# Fitting a helical minibinder to a DNA alkylation repair enzyme

The surface this binder covers is mostly helical, with aromatic and aliphatic side chains set among charged ones. It belongs to a DNA alkylation repair enzyme from Methanocella sp. CWC-04. All structures and binding effects here are computed, not measured at the bench.

Target: MAFIRDKELGTYGRSLQRSIIEVFPDGIMPYTDMSSWRYDASKWKRRAVPVAMIKLLKTVEDPVQLLDFIRPMMMDKERVVHQGLGWFLRETWKKYPVQVESFLLVWKDSSPRLIFQYATEKMTPENKARLKKAGKKN

Starting binder, 71 residues: MSLEEELEALQTEMKALKIEFFILAEIWKEIKEEGDKEDEEFAEDFMEELIKELKKLEKRIEKLIEEIEKQ

Modelled complex:
């Protein structure tokens, strides 16, 4: 459950946003760095990649390139990276359910389950069942 | 690792977290405009966790700067 209210997020977030504007006054993100960030030692840089890609969903017509971009990350070891990947896949699924479900089927028996917990959050129970890891029980 | 090298590493990490926060804030605003409460809560959880990490890192950087200035 989220405990931060709009007021609290707005107060601290507004102060933080001003400090970011001072560092990036033109608002341009260093997009070329995101490709190498997939392999960075910092789990926070790796997590930032799928989170940033949520913004790209408004501008792309076909998710395949986005899914291919995160493919190397599907075996990441860090929980915060799993959460970012899962969130990106959840948002992508809302627009491209067939493509995301096909992608997830490839990884359902190998990738960390936290990715799937986040990615399938809005799916029907039937769809969630198709994406469970193969095993002795459900 | 020297104190100065540690500071540089922490400042680099801080820059990465600030970039993610900027992205999160923009996504959160778009979700609030759409009105989906579950999506909004999802984004707020991500922002809350990141704010906690940023606050921790800010304190570590401030303390380290003080230590370097006393050398």
């Amino acid at each position: 459950m989220a405990f931060i209210r709009d007021k609290e997020l707005g107060t601290y977030g507004r102060s933080l946003q001003r400090s970011i504007i001072e560092v990036f006054p033109d608002g341009i993100m260093p997009y070329t760095d995101m490709s190498s960030w997939r392999y960075d030692a910092s789990k926070w840089k790796r997590r930032a990649v799928p989170v940033a890609m949520i913004k790209l969903l408004k501008t792309v017509e076909d998710p395949v390139q986005l899914l291919d971009f995160i493919r190397p990350m599907m075996m990441d070891k860090e929980r915060v990276v799993h959460q970012g990947l899962g969130w990106f896949l959840r948002e992508t699924w809302k627009k491209y359910p067939v493509q995301v479900e096909s992608f997830l089927l490839v990884w359902k028996d190998s990738s960390p389950r936290l990715i799937f917990q986040y990615a399938t959050e809005k799916m029907t129970p039937e769809n969630k069942a198709r994406l469970k890891k193969a095993g002795k029980k459900n | 690792m020297s104190l100065e090298e540690e500071l540089e590493a922490l400042q680099t990490e801080m820059k990465a977290l600030k970039i993610e926060f900027f992205i999160l804030a923009e996504i959160w605003k778009e979700i609030k405009e759409e009105g989906d409460k579950e999506d909004e809560e999802f984004a707020e959880d991500f922002m809350e966790e990141l704010i906690k990490e940023l606050k921790k890192l800010e304190k570590r950087i401030e303390k380290l700067i003080e230590e370097i200035e006393k050398q």

Each design makes two replacements in the parent, the best binder so far. Replaced residues are always the binder's, and the partners they touch are the target's.

## The rim and the central pocket

Problem 1. Glu30 forms a salt bridge with target Lys58, and Leu54 touches Leu16. With Glu30 to Lys and Leu54 to Pro, would predicted binding strengthen?

Solution. No, it would weaken. Lys30 faces a like charge, and Pro54 loses the contact. Repulsion and proline's disruption of helices may both contribute.

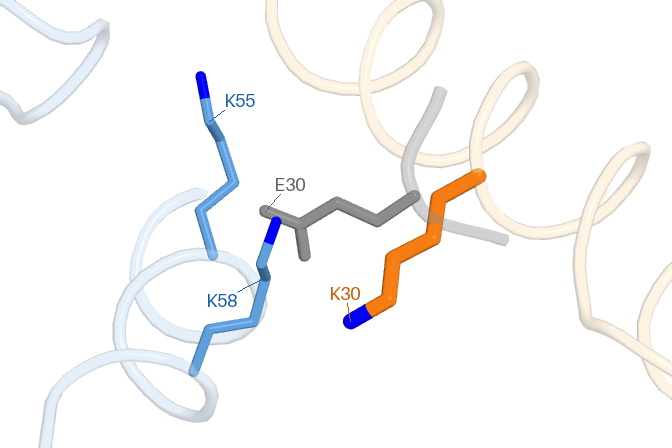
Glu30 to Lys near Lys55 and Lys58, with the old side chain gray, the new orange and target residues blue. Dashes in these pictures mark polar contacts in a single prediction; only those that persist from model to model count as bonds in the text.

Problem 2. Glu40 has no steady partner, while Phe46 nestles among target Arg47, Gln83, Gly84, Trp87 and Tyr118. Are Glu40 to Ala and Phe46 to Asn bad news?

Solution. Yes, predicted binding falls sharply. Asn46 hydrogen-bonds to Arg47 and touches Trp87, but probably leaves this pocket underfilled.

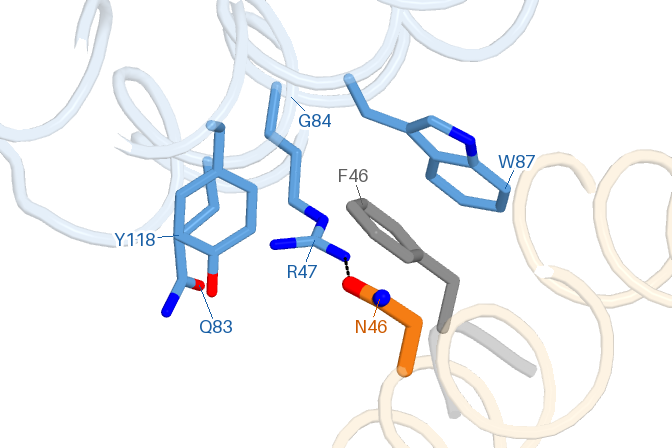
Phe46 to Asn, with target Arg47, Gly84 and Trp87.

Problem 3. Trp28 grazes target Asp6, and Glu48 rests on Ile4. Do Trp28 to Lys and Glu48 to Met improve predicted binding?

Solution. No, they are roughly neutral. Lys28 brushes Leu9, and Met48 meets Glu8 and Leu9, suggesting a tolerant edge.

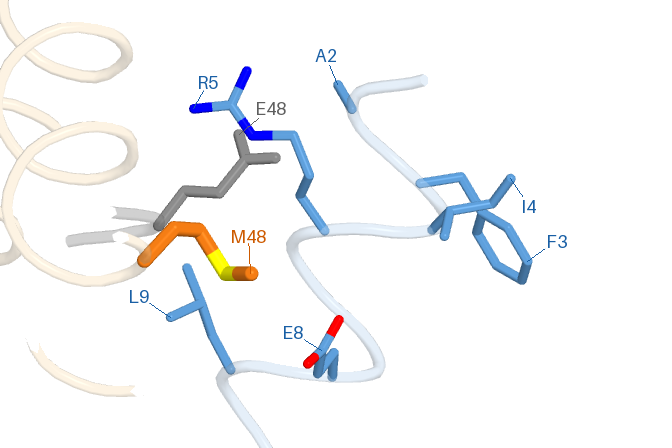
Glu48 to Met, with target Ile4, Glu8 and Leu9.

Problem 4. Phe42 lies against target Trp87, Arg90 and Tyr118, beside Phe46 in its pocket. Would one anticipate weaker binding from Phe42 to Gln and Phe46 to Ile?

Solution. Yes, much weaker binding is predicted. Gln42 hydrogen-bonds to Arg90 and keeps Tyr118, but Ile46 holds only Trp87. A branched chain seems a poor substitute for the flat ring.

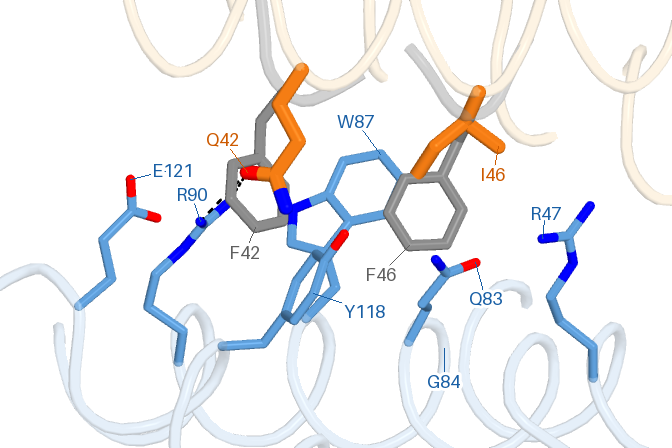
Phe42 to Gln and Phe46 to Ile, with target Trp87, Arg90 and Tyr118.

## Contacts along both binder helices

Problem 5. Leu17 touches target Trp44, and Glu58 hydrogen-bonds to Tyr12. How do Leu17 to Phe and Glu58 to Leu change binding?

Solution. They erode predicted binding. Phe17 stays on Trp44, Leu58 has no steady partner, and the binder shifts. Added bulk or the lost hydrogen bond could be responsible.

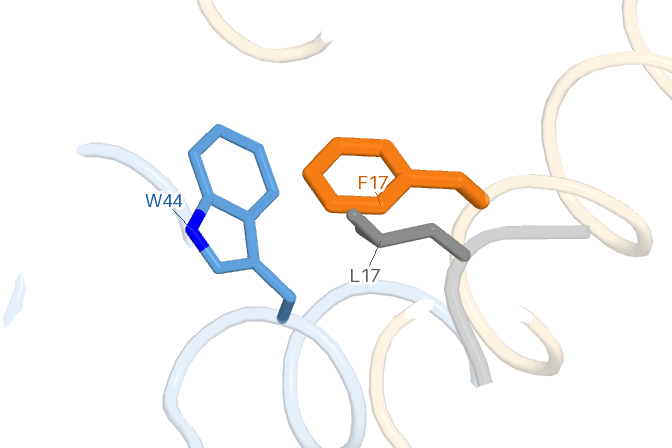
Leu17 to Phe beside target Trp44.

Problem 6. Lys18 lies across target Leu16 and Ile20. Glu20 pairs with Arg47 and touches Ala48 and Val51. Would ordering Lys18 to Glu with Glu20 to Met give a better binder?

Solution. No, a worse one is predicted. Glu18 keeps its partners. Met20 still touches Arg47 and Ala48, but being uncharged it forfeits the salt bridge, a plausible cost.

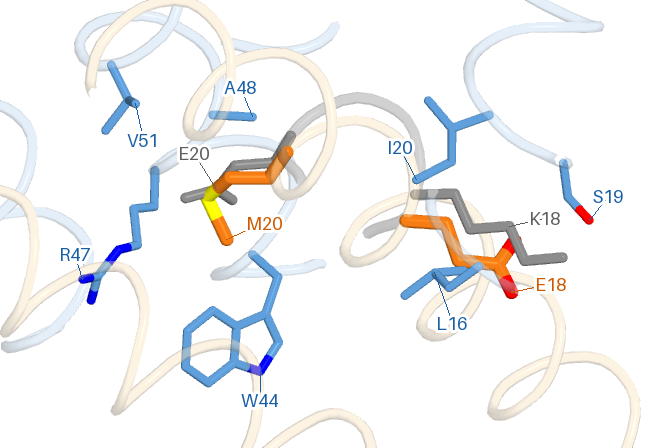
Glu20 to Met and Lys18 to Glu, with target Leu16, Ile20 and Arg47.

Problem 7. Glu13 hydrogen-bonds to target Ser42, and Phe46 occupies the pocket. With Glu13 to Asp and Phe46 to Leu, would predicted binding strengthen?

Solution. No, it would weaken greatly. Asp13 preserves the bond, whereas Leu46 retains only Trp87. Hydrophobicity alone appears insufficient there.

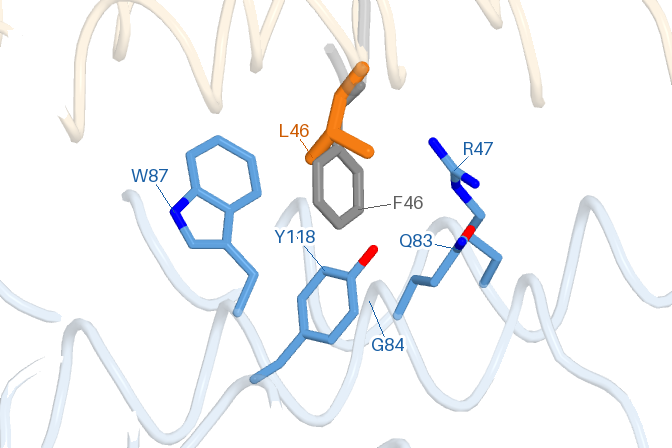
Phe46 to Leu, with target Arg47, Gln83 and Trp87.

Problem 8. Lys18 touches target Leu16 and Ile20, and Glu53 touches Trp44. Are Lys18 to Leu and Glu53 to Asp bad news?

Solution. Yes, predicted binding declines. Both keep their partners, but the binder moves, parting its Phe21 from target Leu16 and breaking its Glu49 bridge to target Arg47. The contacts do not explain why it moves.

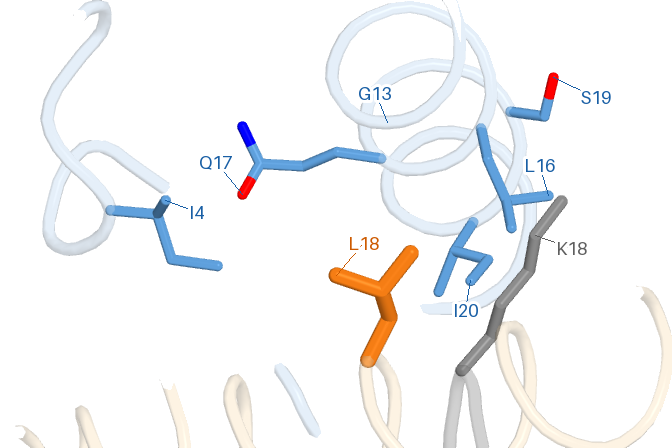
Lys18 to Leu, with target Leu16 and Ile20.

## The edges of the interface

Problem 9. Glu26 pairs with target Lys55, while Glu41 has no steady partner. Do Glu26 to Lys and Glu41 to Arg improve predicted binding?

Solution. No, they make little difference. Lys26 leans on Lys55, and Arg41 remains free, so this salt bridge looks dispensable.

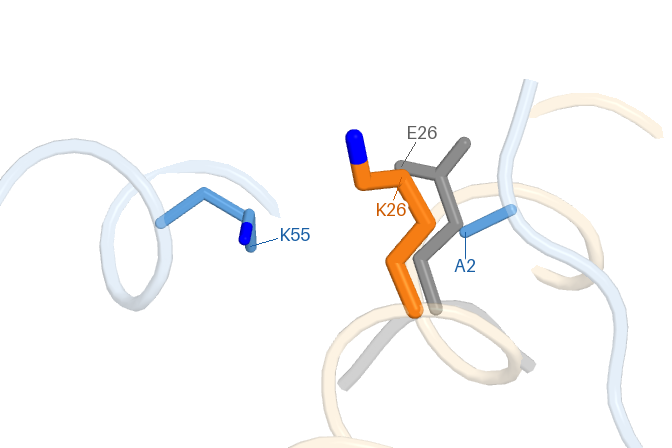
Glu26 to Lys beside target Lys55.

Problem 10. Binder Ile51 touches target Leu9 and Tyr12, and binder Lys55 also touches Tyr12. Would one anticipate weaker binding from Ile51 to Thr and Lys55 to Met?

Solution. No, comparable binding is predicted. Both still reach Tyr12, and losing Leu9 apparently matters little.

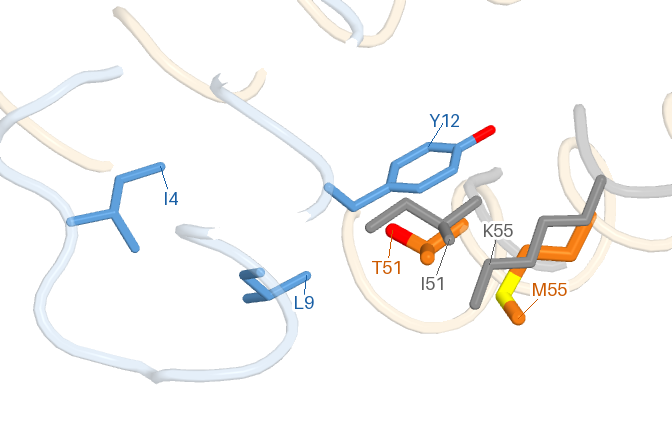
Ile51 to Thr and Lys55 to Met, with target Leu9 and Tyr12.

Problem 11. Lys15 rests on target Phe24, and Glu44 sits near the like charge of Asp6. How do Lys15 to Tyr and Glu44 to Ile change binding?

Solution. They boost predicted binding, and this design becomes the parent. Tyr15 only skims Val23 and Phe24, and Ile44 has no steady partner. Relief of repulsion may help, as may new salt bridges from binder Asp36 to target Arg90 and Lys94, but neither replacement is isolated.

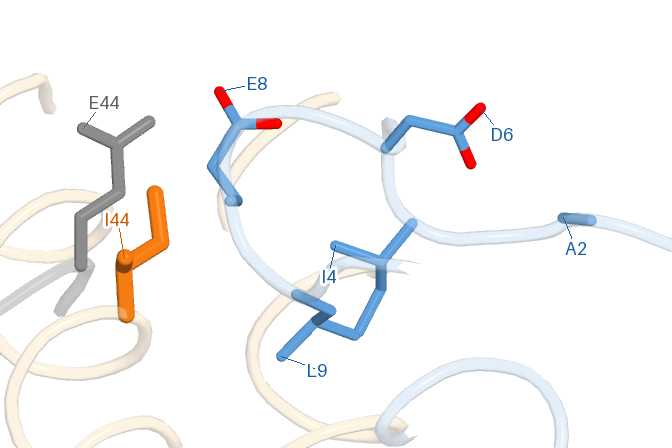
Glu44 to Ile, with target Ile4 and Asp6.

## The packing face and its charged border

Problem 12. Lys18 touches target Leu16 and Ile20, and Phe21 sits against Gly13 and Leu16. Would ordering Lys18 to Gln with Phe21 to Tyr give a better binder?

Solution. No, a worse one is predicted. Gln18 keeps only Leu16, and Tyr21 meets Leu9 instead of its old partners. Its hydroxyl may not suit the nonpolar spot by Gly13.

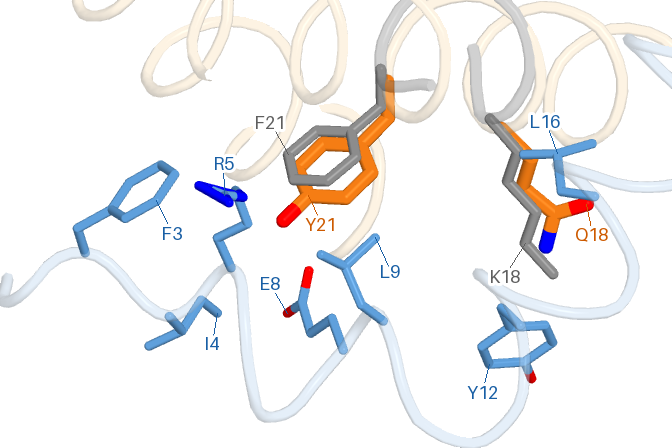
Phe21 to Tyr and Lys18 to Gln near target Leu9 and Leu16, with the old binder laid onto the new pose.

Problem 13. Leu24 touches target Val51 and Trp87, and Glu53 touches Trp44. With Leu24 to Phe and Glu53 to Gly, would predicted binding strengthen?

Solution. No, it would weaken. Phe24 loses Val51, and Gly53 hardly reaches Trp44. The ring may fit poorly, and glycine may loosen the helix.

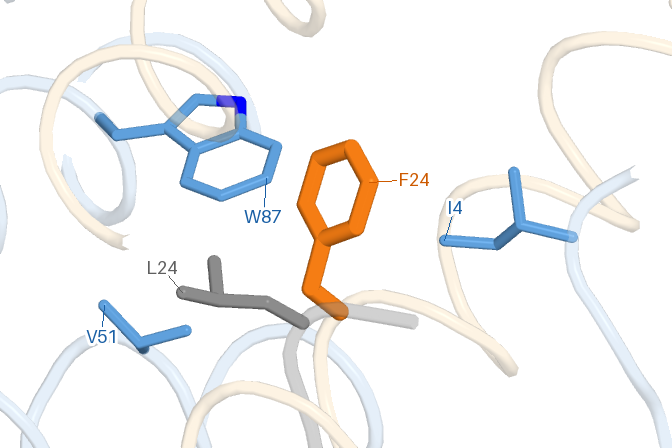
Leu24 to Phe, with target Val51 and Trp87.

Problem 14. Leu17 touches target Trp44, and Glu30 now bridges to both Lys55 and Lys58. Are Leu17 to Phe and Glu30 to Tyr bad news?

Solution. Yes, predicted binding drops steeply. Phe17 keeps Trp44, while Tyr30 rests on Lys58 with no salt bridge. As in design 1, losing this acid probably hurts, though Phe17 also appeared in the weaker design 5.

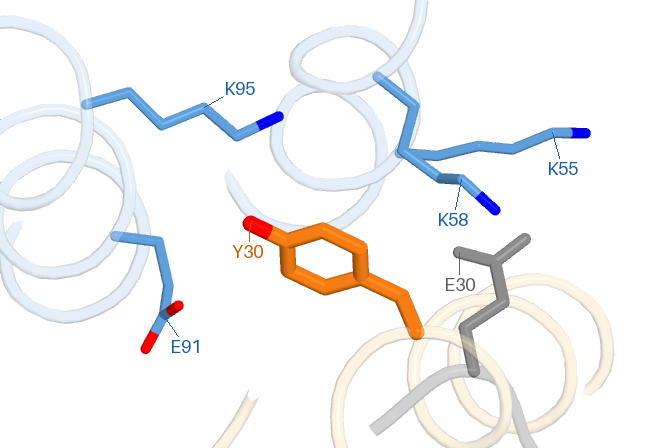
Glu30 to Tyr, with target Lys55 and Lys58.

## Around the target's Trp87

Problem 15. Phe21 touches target Gly13 and Leu16. Phe46 now contacts Arg47, Val51, Gln83, Gly84 and Trp87, with a backbone hydrogen bond to Arg47. Do Phe21 to Met and Phe46 to Thr improve predicted binding?

Solution. No, they make it far worse. Met21 keeps only Leu16, Thr46 merely grazes Arg47, and the binder shifts. Threonine is probably too small to anchor it.

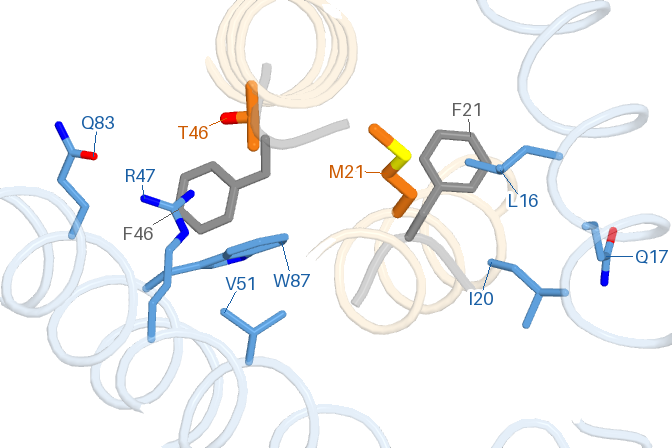
Phe46 to Thr and Phe21 to Met, with target Leu16, Arg47 and Trp87.

Problem 16. Ile44 has no steady partner, and Phe46 sits in the pocket. Would one anticipate weaker binding from Ile44 to Ala and Phe46 to Tyr?

Solution. Yes, far weaker binding is predicted. Ala44 touches target Phe3. Tyr46 keeps most pocket contacts and hydrogen-bonds to Arg47 and the Gly84 backbone, so the contacts do not explain the loss. Burying a hydroxyl may be costly, or Ile44 may matter indirectly.

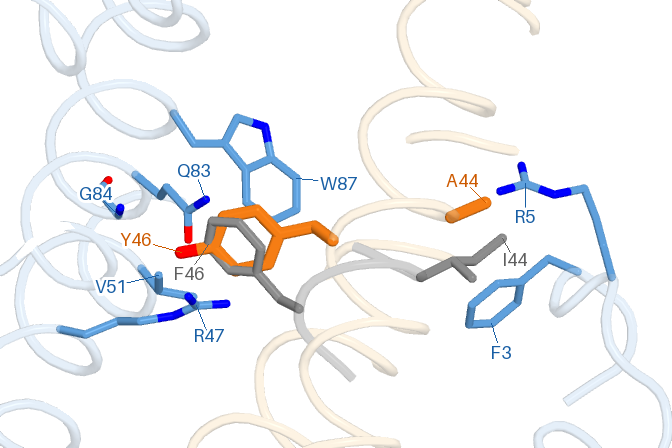
Phe46 to Tyr and Ile44 to Ala, with target Phe3, Arg47, Gly84 and Trp87.

Problem 17. Glu13 hydrogen-bonds to target Ser42, and Phe42 lies against Trp87, Arg90 and Tyr118. How do Glu13 to Asn and Phe42 to Arg change binding?

Solution. They boost predicted binding, and both are kept. Asn13 only brushes Asp40 and Lys45. Arg42 holds Trp87 and Tyr118 and gains a salt bridge to Glu121, despite nearby Arg90. Arginine can both stack and pair charges, which may explain the gain, although Asn13 could contribute.

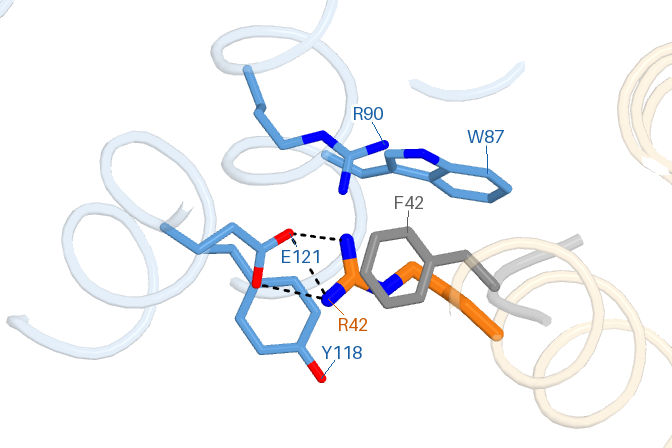
Phe42 to Arg, with target Trp87, Arg90, Tyr118 and Glu121.

## What the target wants

Design 17 is the best overall, carrying Glu13 to Asn, Lys15 to Tyr, Phe42 to Arg and Glu44 to Ile. Its predicted binding is far better than the starting binder's, and its modelled interface is confident.

Final binder: MSLEEELEALQTNMYALKIEFFILAEIWKEIKEEGDKEDEERAIDFMEELIKELKKLEKRIEKLIEEIEKQ

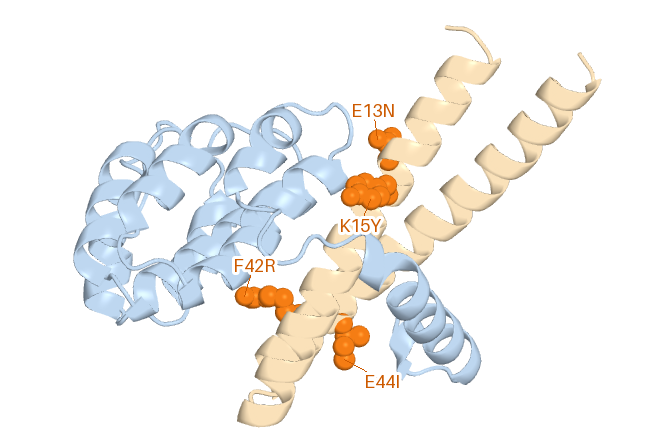
The final complex, with the target pale blue, the binder pale orange and changed side chains as orange spheres.

Because replacements came in pairs, each preference is an inference. The predictions most clearly favor binder Phe46 in the pocket beside target Trp87: every design with a smaller, aliphatic or hydroxyl-bearing substitute fares far worse. They also favor retaining the binder's nonpolar Leu17 on target Trp44, Phe21 by target Gly13 and Leu16, and Leu24 on target Val51 and Trp87, with Lys18 lying across target Leu16 and Ile20.

For charge, they favor binder acids at 20 and 30, facing target Arg47 and the Lys55 and Lys58 pair, and arginine at 42, reaching target Glu121. Binder positions 26, 28, 41, 48, 51 and 55 look tolerant. The predictions weigh against an acid near target Asp6, larger rings at binder positions 17 and 24, and proline or glycine within the binder's second helix.